# Reshaping a nanobody against the F1845 fimbrial protein

The surface of interest on the F1845 fimbrial protein of Escherichia coli is a patch of strands bordered by loops. The strands are rich in glycine, which leaves their backbone accessible to a binder's side chains, while the loops offer polar and acidic groups. A nanobody of 118 residues covers this patch with all three of its complementarity-determining regions (CDRs).

Target sequence: TFQASGTTGITTLTVTEECRVQVGNVTATLARSKLKDDTAIGVIGVTALGCNGLQAALQADPDNYDATNLYMTSRNHDKLNVKLKATDGSSWTYGNGVFYKTEGGNWGGHVGISVDGNQTDKPTGEYTLNLTGGYWTN

Starting nanobody: EVQLVESGGGLVQPGGSLTLSCAASGSISSILFMAWYRQAPGKKRELVAGINYYGFIRYMDSVKGRFTISRDNAKNSVYLQMNSLRAEDTAVYYCAANSFENFLRDYWGQGTLVTVSS

A model of the two together, with the target as the first chain:
Amino acid sequence: TFQASGTTGITTLTVTEECRVQVGNVTATLARSKLKDDTAIGVIGVTALGCNGLQAALQADPDNYDATNLYMTSRNHDKLNVKLKATDGSSWTYGNGVFYKTEGGNWGGHVGISVDGNQTDKPTGEYTLNLTGGYWTN
Amino acid sequence: EVQLVESGGGLVQPGGSLTLSCAASGSISSILFMAWYRQAPGKKRELVAGINYYGFIRYMDSVKGRFTISRDNAKNSVYLQMNSLRAEDTAVYYCAANSFENFLRDYWGQGTLVTVSS
């Protein structure tokens, strides 16, 4: 028969989801005369789940930023400068095409996109900004 | 347009409790974030607590564990339960909200005075 003569060990496995940052689509139409500083273009739904301290981040495509600016791009390579802001007052940092949350962990909310500076001289047409969800590491 | 009306302020002794209420009306289906700010005389306005569309909540450090923000979607209202009040909590408390149309500028209520003193 079994005779207990030792100690008990406990094995713990915590099973989590992988950090996944989902980024919604936004479609908007604005007259060229409305392309003034701070004009709202739209709000982007963002959910960061399973992130366990990792900093949610949005990465712009290389065609949507340079060293200084973030912009929407047309098929003719016209650029419409834009800026991003979390709409719930949470702290995010922008640099070199990346917009990332300064505190890690799960988050859900909206990121606002607005016109950066007066740009009523831009050609008409379709402008796009591609953002990919991920996480930021220093 | 969003209109915000606060209530629930008053005079309370240290260690006491108050509940602040903020009722929203107007274009409320477009609200992204609702929050309580406060401003003491001679101080700048500061975020106390906020709750966003997905239900994520933020608190300033000095009120964590003492204050609770909650939202009642059926009543289009947000509440701030303030417990264990201290003299430093004395301020005018403002309800604020933003919307997808105007997420760079908040809508503000008129404010409600909370005084914590013996």

Numbering is sequential along each chain and follows no antibody convention. Every structure and binding outcome here is computed, and none is measured. Each step changes the incumbent, the best design so far.

## Step 1: Y54S and N98Q

The binder's Y54, in CDR2, lies against target T47, G108, G109 and H110, while its N98, in CDR3, hydrogen-bonds to the backbone of target T87. If the binder takes on Y54S and N98Q, its engagement with the target is predicted to be severely impaired.

The variant has no reliable pose, so its contacts cannot be read. Removing a broad ring and lengthening a hydrogen-bonding side chain could each do harm, and this step cannot separate them. Neither change is kept.

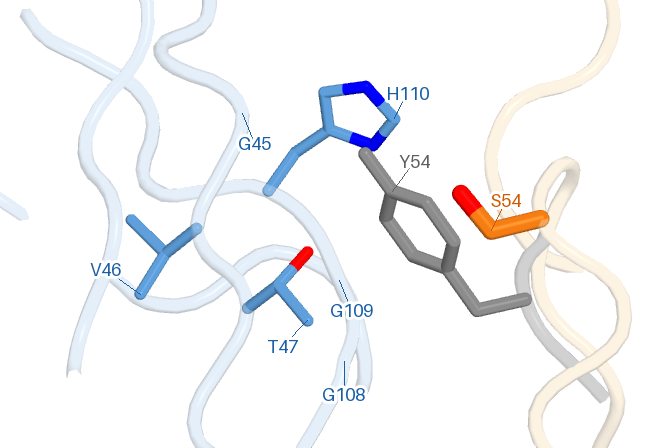
Y54S beside target T47 and G108 to H110, with the old side chain gray, the new one orange and target residues blue. Each close-up shows one of several predicted models, with close polar atoms joined by dashes; the text goes by what most predictions agree on, which may be fewer bonds.

## Step 2: L32T and N98D

In CDR1, L32 touches target V43, T87 and H110, and binder N98 bonds to the backbone of that same T87. The L32T, N98D variant is expected to bind far less strongly.

Again the binder's placement is uncertain. Threonine offers less nonpolar surface than leucine, and aspartate lacks asparagine's side-chain hydrogen-bond donor, so either may be responsible. The starting design remains the incumbent.

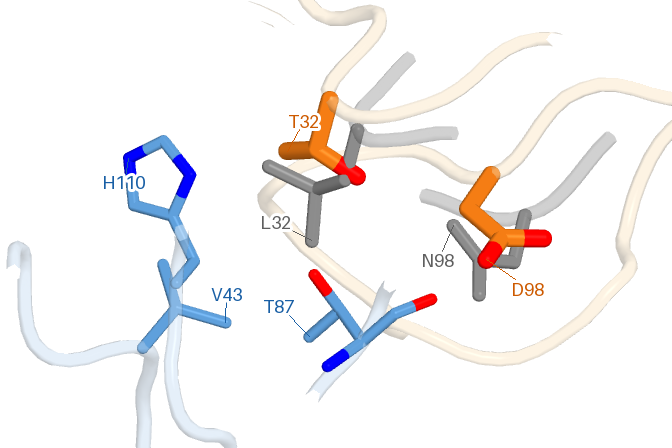
L32T and N98D with target V43, T87 and H110.

## Step 3: R58H and L104H

R58, in CDR2, hydrogen-bonds to the backbone of target D88 and G89 and rests on S90. L104, in CDR3, meets target D38 and K85. The predicted binding verdict for R58H with L104H is roughly steady.

H58 makes no lasting target contact. H104 stays against target D38 and adds a hydrogen bond to S114, while binder F103 picks up target K85. The gains may offset the losses, or the arginine's bonds may be worth little. The incumbent stays.

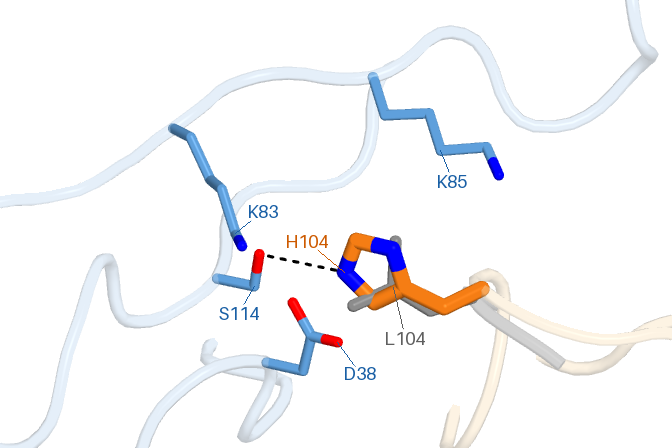
L104H with target D38, K83, K85 and S114.

## Step 4: L32S

This change puts a small polar residue where leucine contacts target V43, T87 and H110. With L32S, the binder's engagement is predicted to be impaired.

S32 hydrogen-bonds to target T87 but gives up the leucine's packing, and binder R58 loses its bond to target G89. A new hydrogen bond must compete with water, and this one apparently fails to repay the lost nonpolar contact. Leucine is retained.

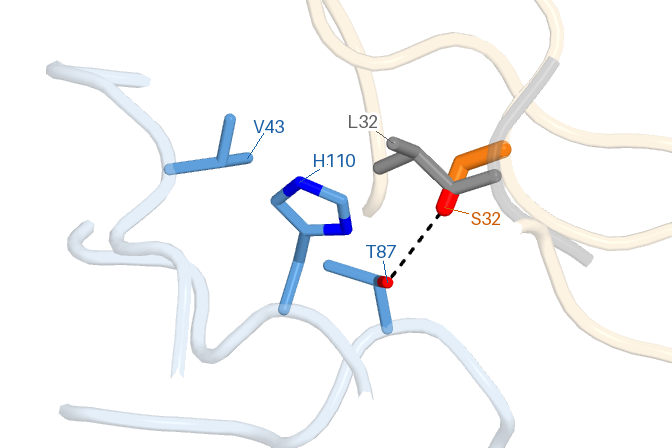
L32S with target V43, T87 and H110.

## Step 5: F33H and Y54S

F33, in CDR1, leans on target D88, and binder Y54 covers target T47 and G108 to H110. The F33H, Y54S variant is predicted to bind much less strongly.

No dependable pose emerges, and both changes are dropped. Y54S is common to this step and step 1, which casts suspicion on the loss of the ring, although neither step tests it alone.

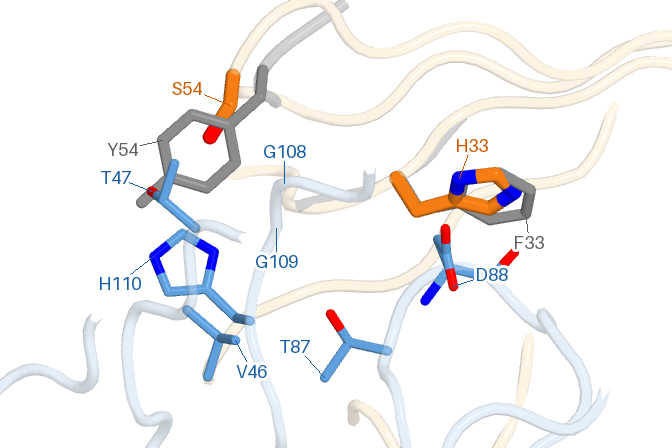
F33H and Y54S with target T47, T87, D88 and G108 to H110.

## Step 6: I28V and S99T

Neither I28 in CDR1 nor S99 in CDR3 is in consistent contact with the target. For I28V with S99T, the computed binding verdict is improved.

V28 and T99 also lack steady contacts, so the interface does not explain the gain. An effect on loop shape is possible, but cannot be assigned to either change. Both are carried forward in the new incumbent.

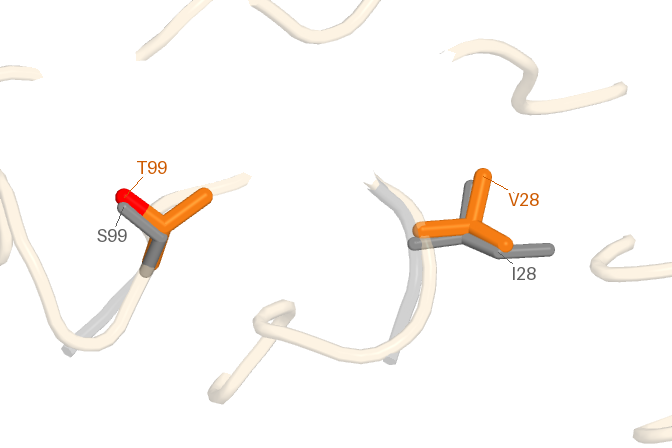
I28V and S99T, with no target residue near enough to be drawn.

## Step 7: F56L and R58Q

In the incumbent's CDR2, F56 spans target N106, W107 and G108, while R58 bonds to the backbone of target G89 and lies against G89 and S90. If the binder adopts F56L and R58Q, its modelled engagement is greatly impaired.

L56 reaches only target W107, and Q58 touches target G89 without the hydrogen bond. Binder Y54 loses target T47, although binder F33 gains target G89. Since replacing R58 is tolerated in step 3, the missing ring at 56 is the likelier cause, but both steps involve a second change. The pair is discarded.

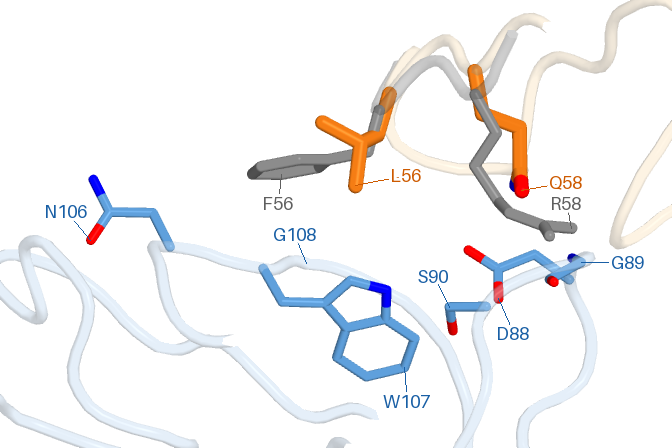
F56L and R58Q with target D88 to S90 and N106 to G108.

## Step 8: R105D

R105, in CDR3, has no regular partner on the target, and this change reverses its charge. The R105D variant is expected to bind far less strongly.

D105 finds no partner either, yet binder N52 loses its hydrogen bond and packing with target D88, and binder R58 loses target S90. The effect seems indirect. A negative charge may be unwelcome near a site carrying D38 and D88, or it may disturb CDR3. Arginine stays.

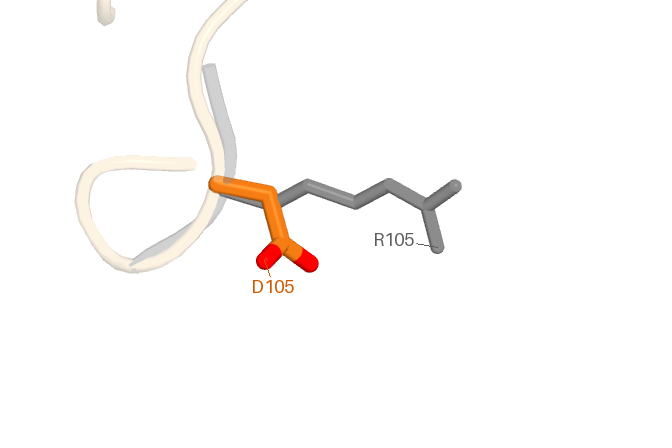
R105D, with no target residue within drawing distance.

## Step 9: N98Q

Here the binder's amide that bonds to the backbone of target T87 moves outward by one methylene group. The predicted binding verdict for N98Q is worsened.

Q98 touches target T87 but makes no hydrogen bond to it, and binder Y54 loses target H110. Binder F100 gains contact with target G42, and the backbone of binder F103 bonds to target K85, without making up the difference. Asparagine probably has the reach that this backbone bond requires, and it is retained.

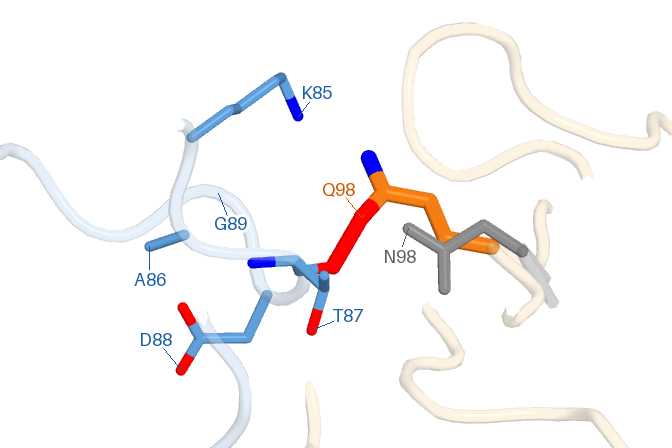
N98Q with target K85 to G89.

## Step 10: Y53S and F100V

Y53, in CDR2, rests on target H110, and F100, in CDR3, on target V43. If the binder takes on Y53S and F100V, its engagement is predicted to be greatly enhanced.

S53 only grazes target H110, while V100 keeps the contact with target V43. No new contact accounts for the gain. One or both rings may have been bulkier than the site comfortably allows, but the credit cannot be divided. Both changes enter the incumbent.

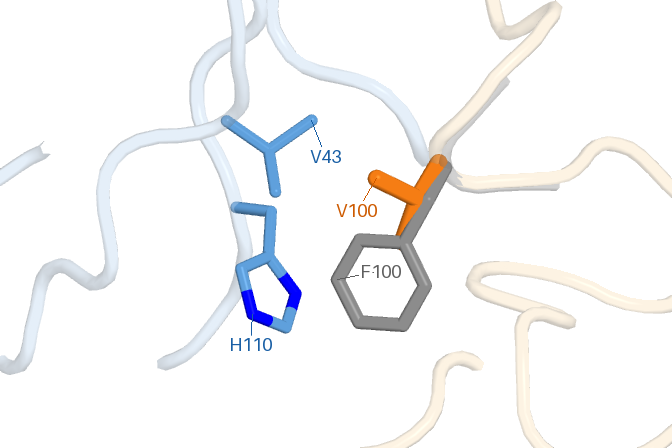
F100V with target V43 and H110.

## Step 11: Y54H and F56Y

Binder Y54 covers target T47 and G108 to H110, and binder F56 covers target N106 to G108. The Y54H, F56Y variant is predicted to bind about as strongly as the incumbent.

The smaller H54 holds only target G108 and G109, Y56 keeps the phenylalanine's contacts, and binder R105 gains a salt bridge to target D38. Flat rings at both positions may preserve the important packing over glycine, though the salt bridge could mask a loss. The incumbent is unchanged.

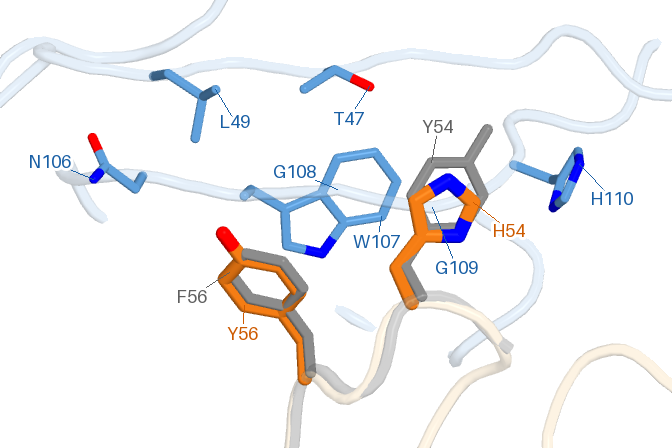
Y54H and F56Y with target T47 and N106 to H110.

## Step 12: L32I and Y54T

Binder L32 now touches target T87 and H110, and binder Y54 still lies over target T47 and G108 to H110. For L32I with Y54T, the computed binding verdict is much worsened.

I32 keeps the leucine's contacts, but T54 merely brushes target G108 and H110, and binder N52 loses its hold on target D88. New contacts from binder F33 to target T87 and binder R58 to target D88 do not compensate, nor does a salt bridge from binder R105 to target D38. Ring loss at 54 is the likelier cause, consistent with the serine and histidine variants, though L32I may contribute. Neither change is kept.

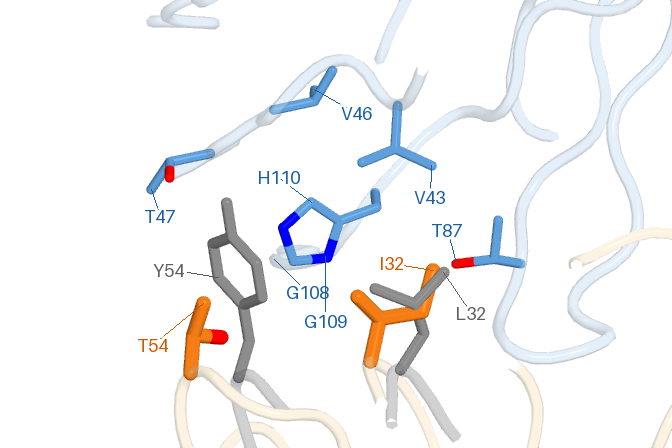
L32I and Y54T with target V43, T47, T87 and G108 to H110.

## Step 13: N52H and F103Q

N52, in CDR2, hydrogen-bonds to target D88 and the backbone of G108. F103, in CDR3, nestles among target A40, V43, T87, G112, I113 and S114. With N52H and F103Q, the binder's engagement is expected to be severely impaired.

The variant cannot be placed with confidence. Histidine may not fit asparagine's bonding geometry, and polar glutamine is a poor substitute for a ring on a largely nonpolar patch. Either could explain the result, and the incumbent stands.

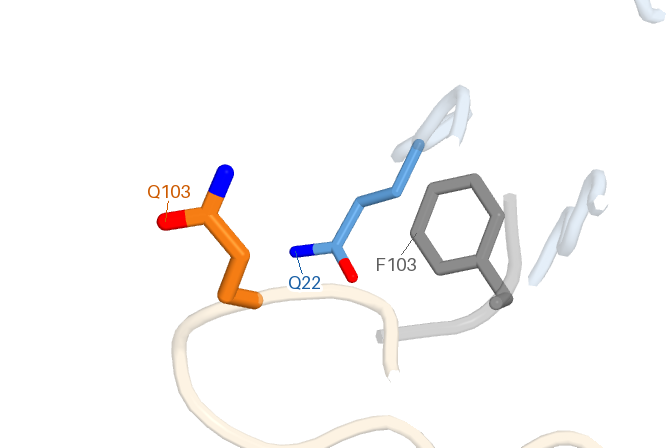
F103Q with target Q22, the old binder laid onto the new pose.

## Step 14: F33K

The binder's F33 sets a nonpolar ring against acidic target D88. The F33K variant is predicted to bind slightly more strongly.

K33 also lies against target D88. Its positive charge plausibly suits that neighbor, although no salt bridge appears in the model. The change is carried forward.

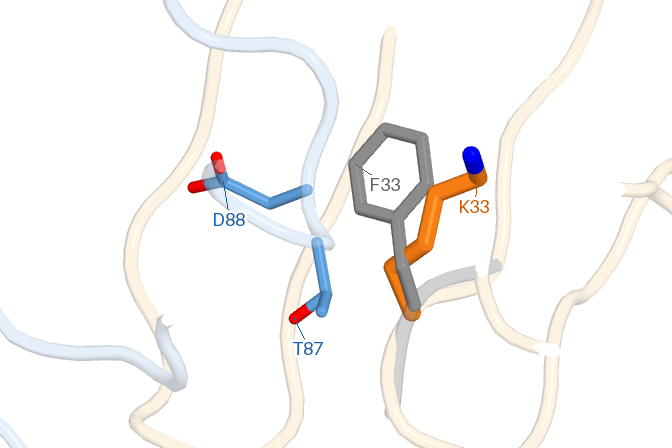
F33K with target T87 and D88.

## The resulting design and what the target favors

The best design overall carries I28V, F33K, Y53S, S99T and F100V. It is predicted to bind far better than the starting nanobody, and its interface is modelled with confidence.

Final nanobody: EVQLVESGGGLVQPGGSLTLSCAASGSVSSILKMAWYRQAPGKKRELVAGINSYGFIRYMDSVKGRFTISRDNAKNSVYLQMNSLRAEDTAVYYCAANTVENFLRDYWGQGTLVTVSS

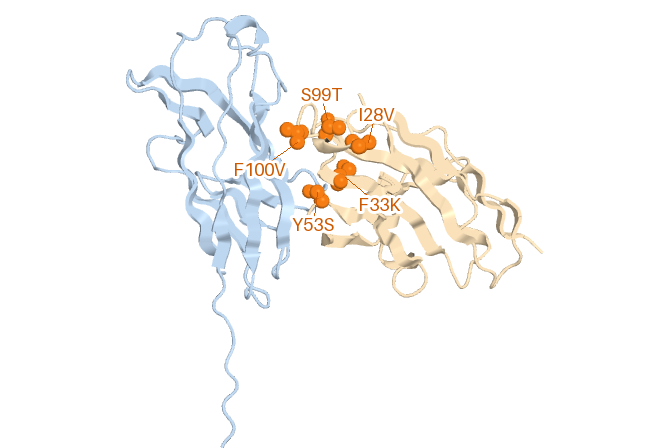
The whole final complex, with the target pale blue, the binder pale orange and side chains that differ from the start as orange spheres.

The predictions favor flat rings at binder positions 54 and 56, lying over the target's N106 to H110 stretch, and leucine at 32 against target T87 and H110. They favor asparagine at 98 for its bond to the target's T87 backbone. Binder N52, which links target D88 and G108, and binder F103, which covers the patch around target V43 and I113, also appear worth keeping, although they are tested only together.

Elsewhere on the binder, the predictions favor the smaller pair S53 and V100, the pair V28 and T99 and, slightly, lysine at 33. Positions 58 and 104 tolerate a joint change to histidine. The changes they argue against are serine at 32, a longer amide at 98, aspartate at 105 and, on the evidence of paired changes, removal of the ring at 54 or 56.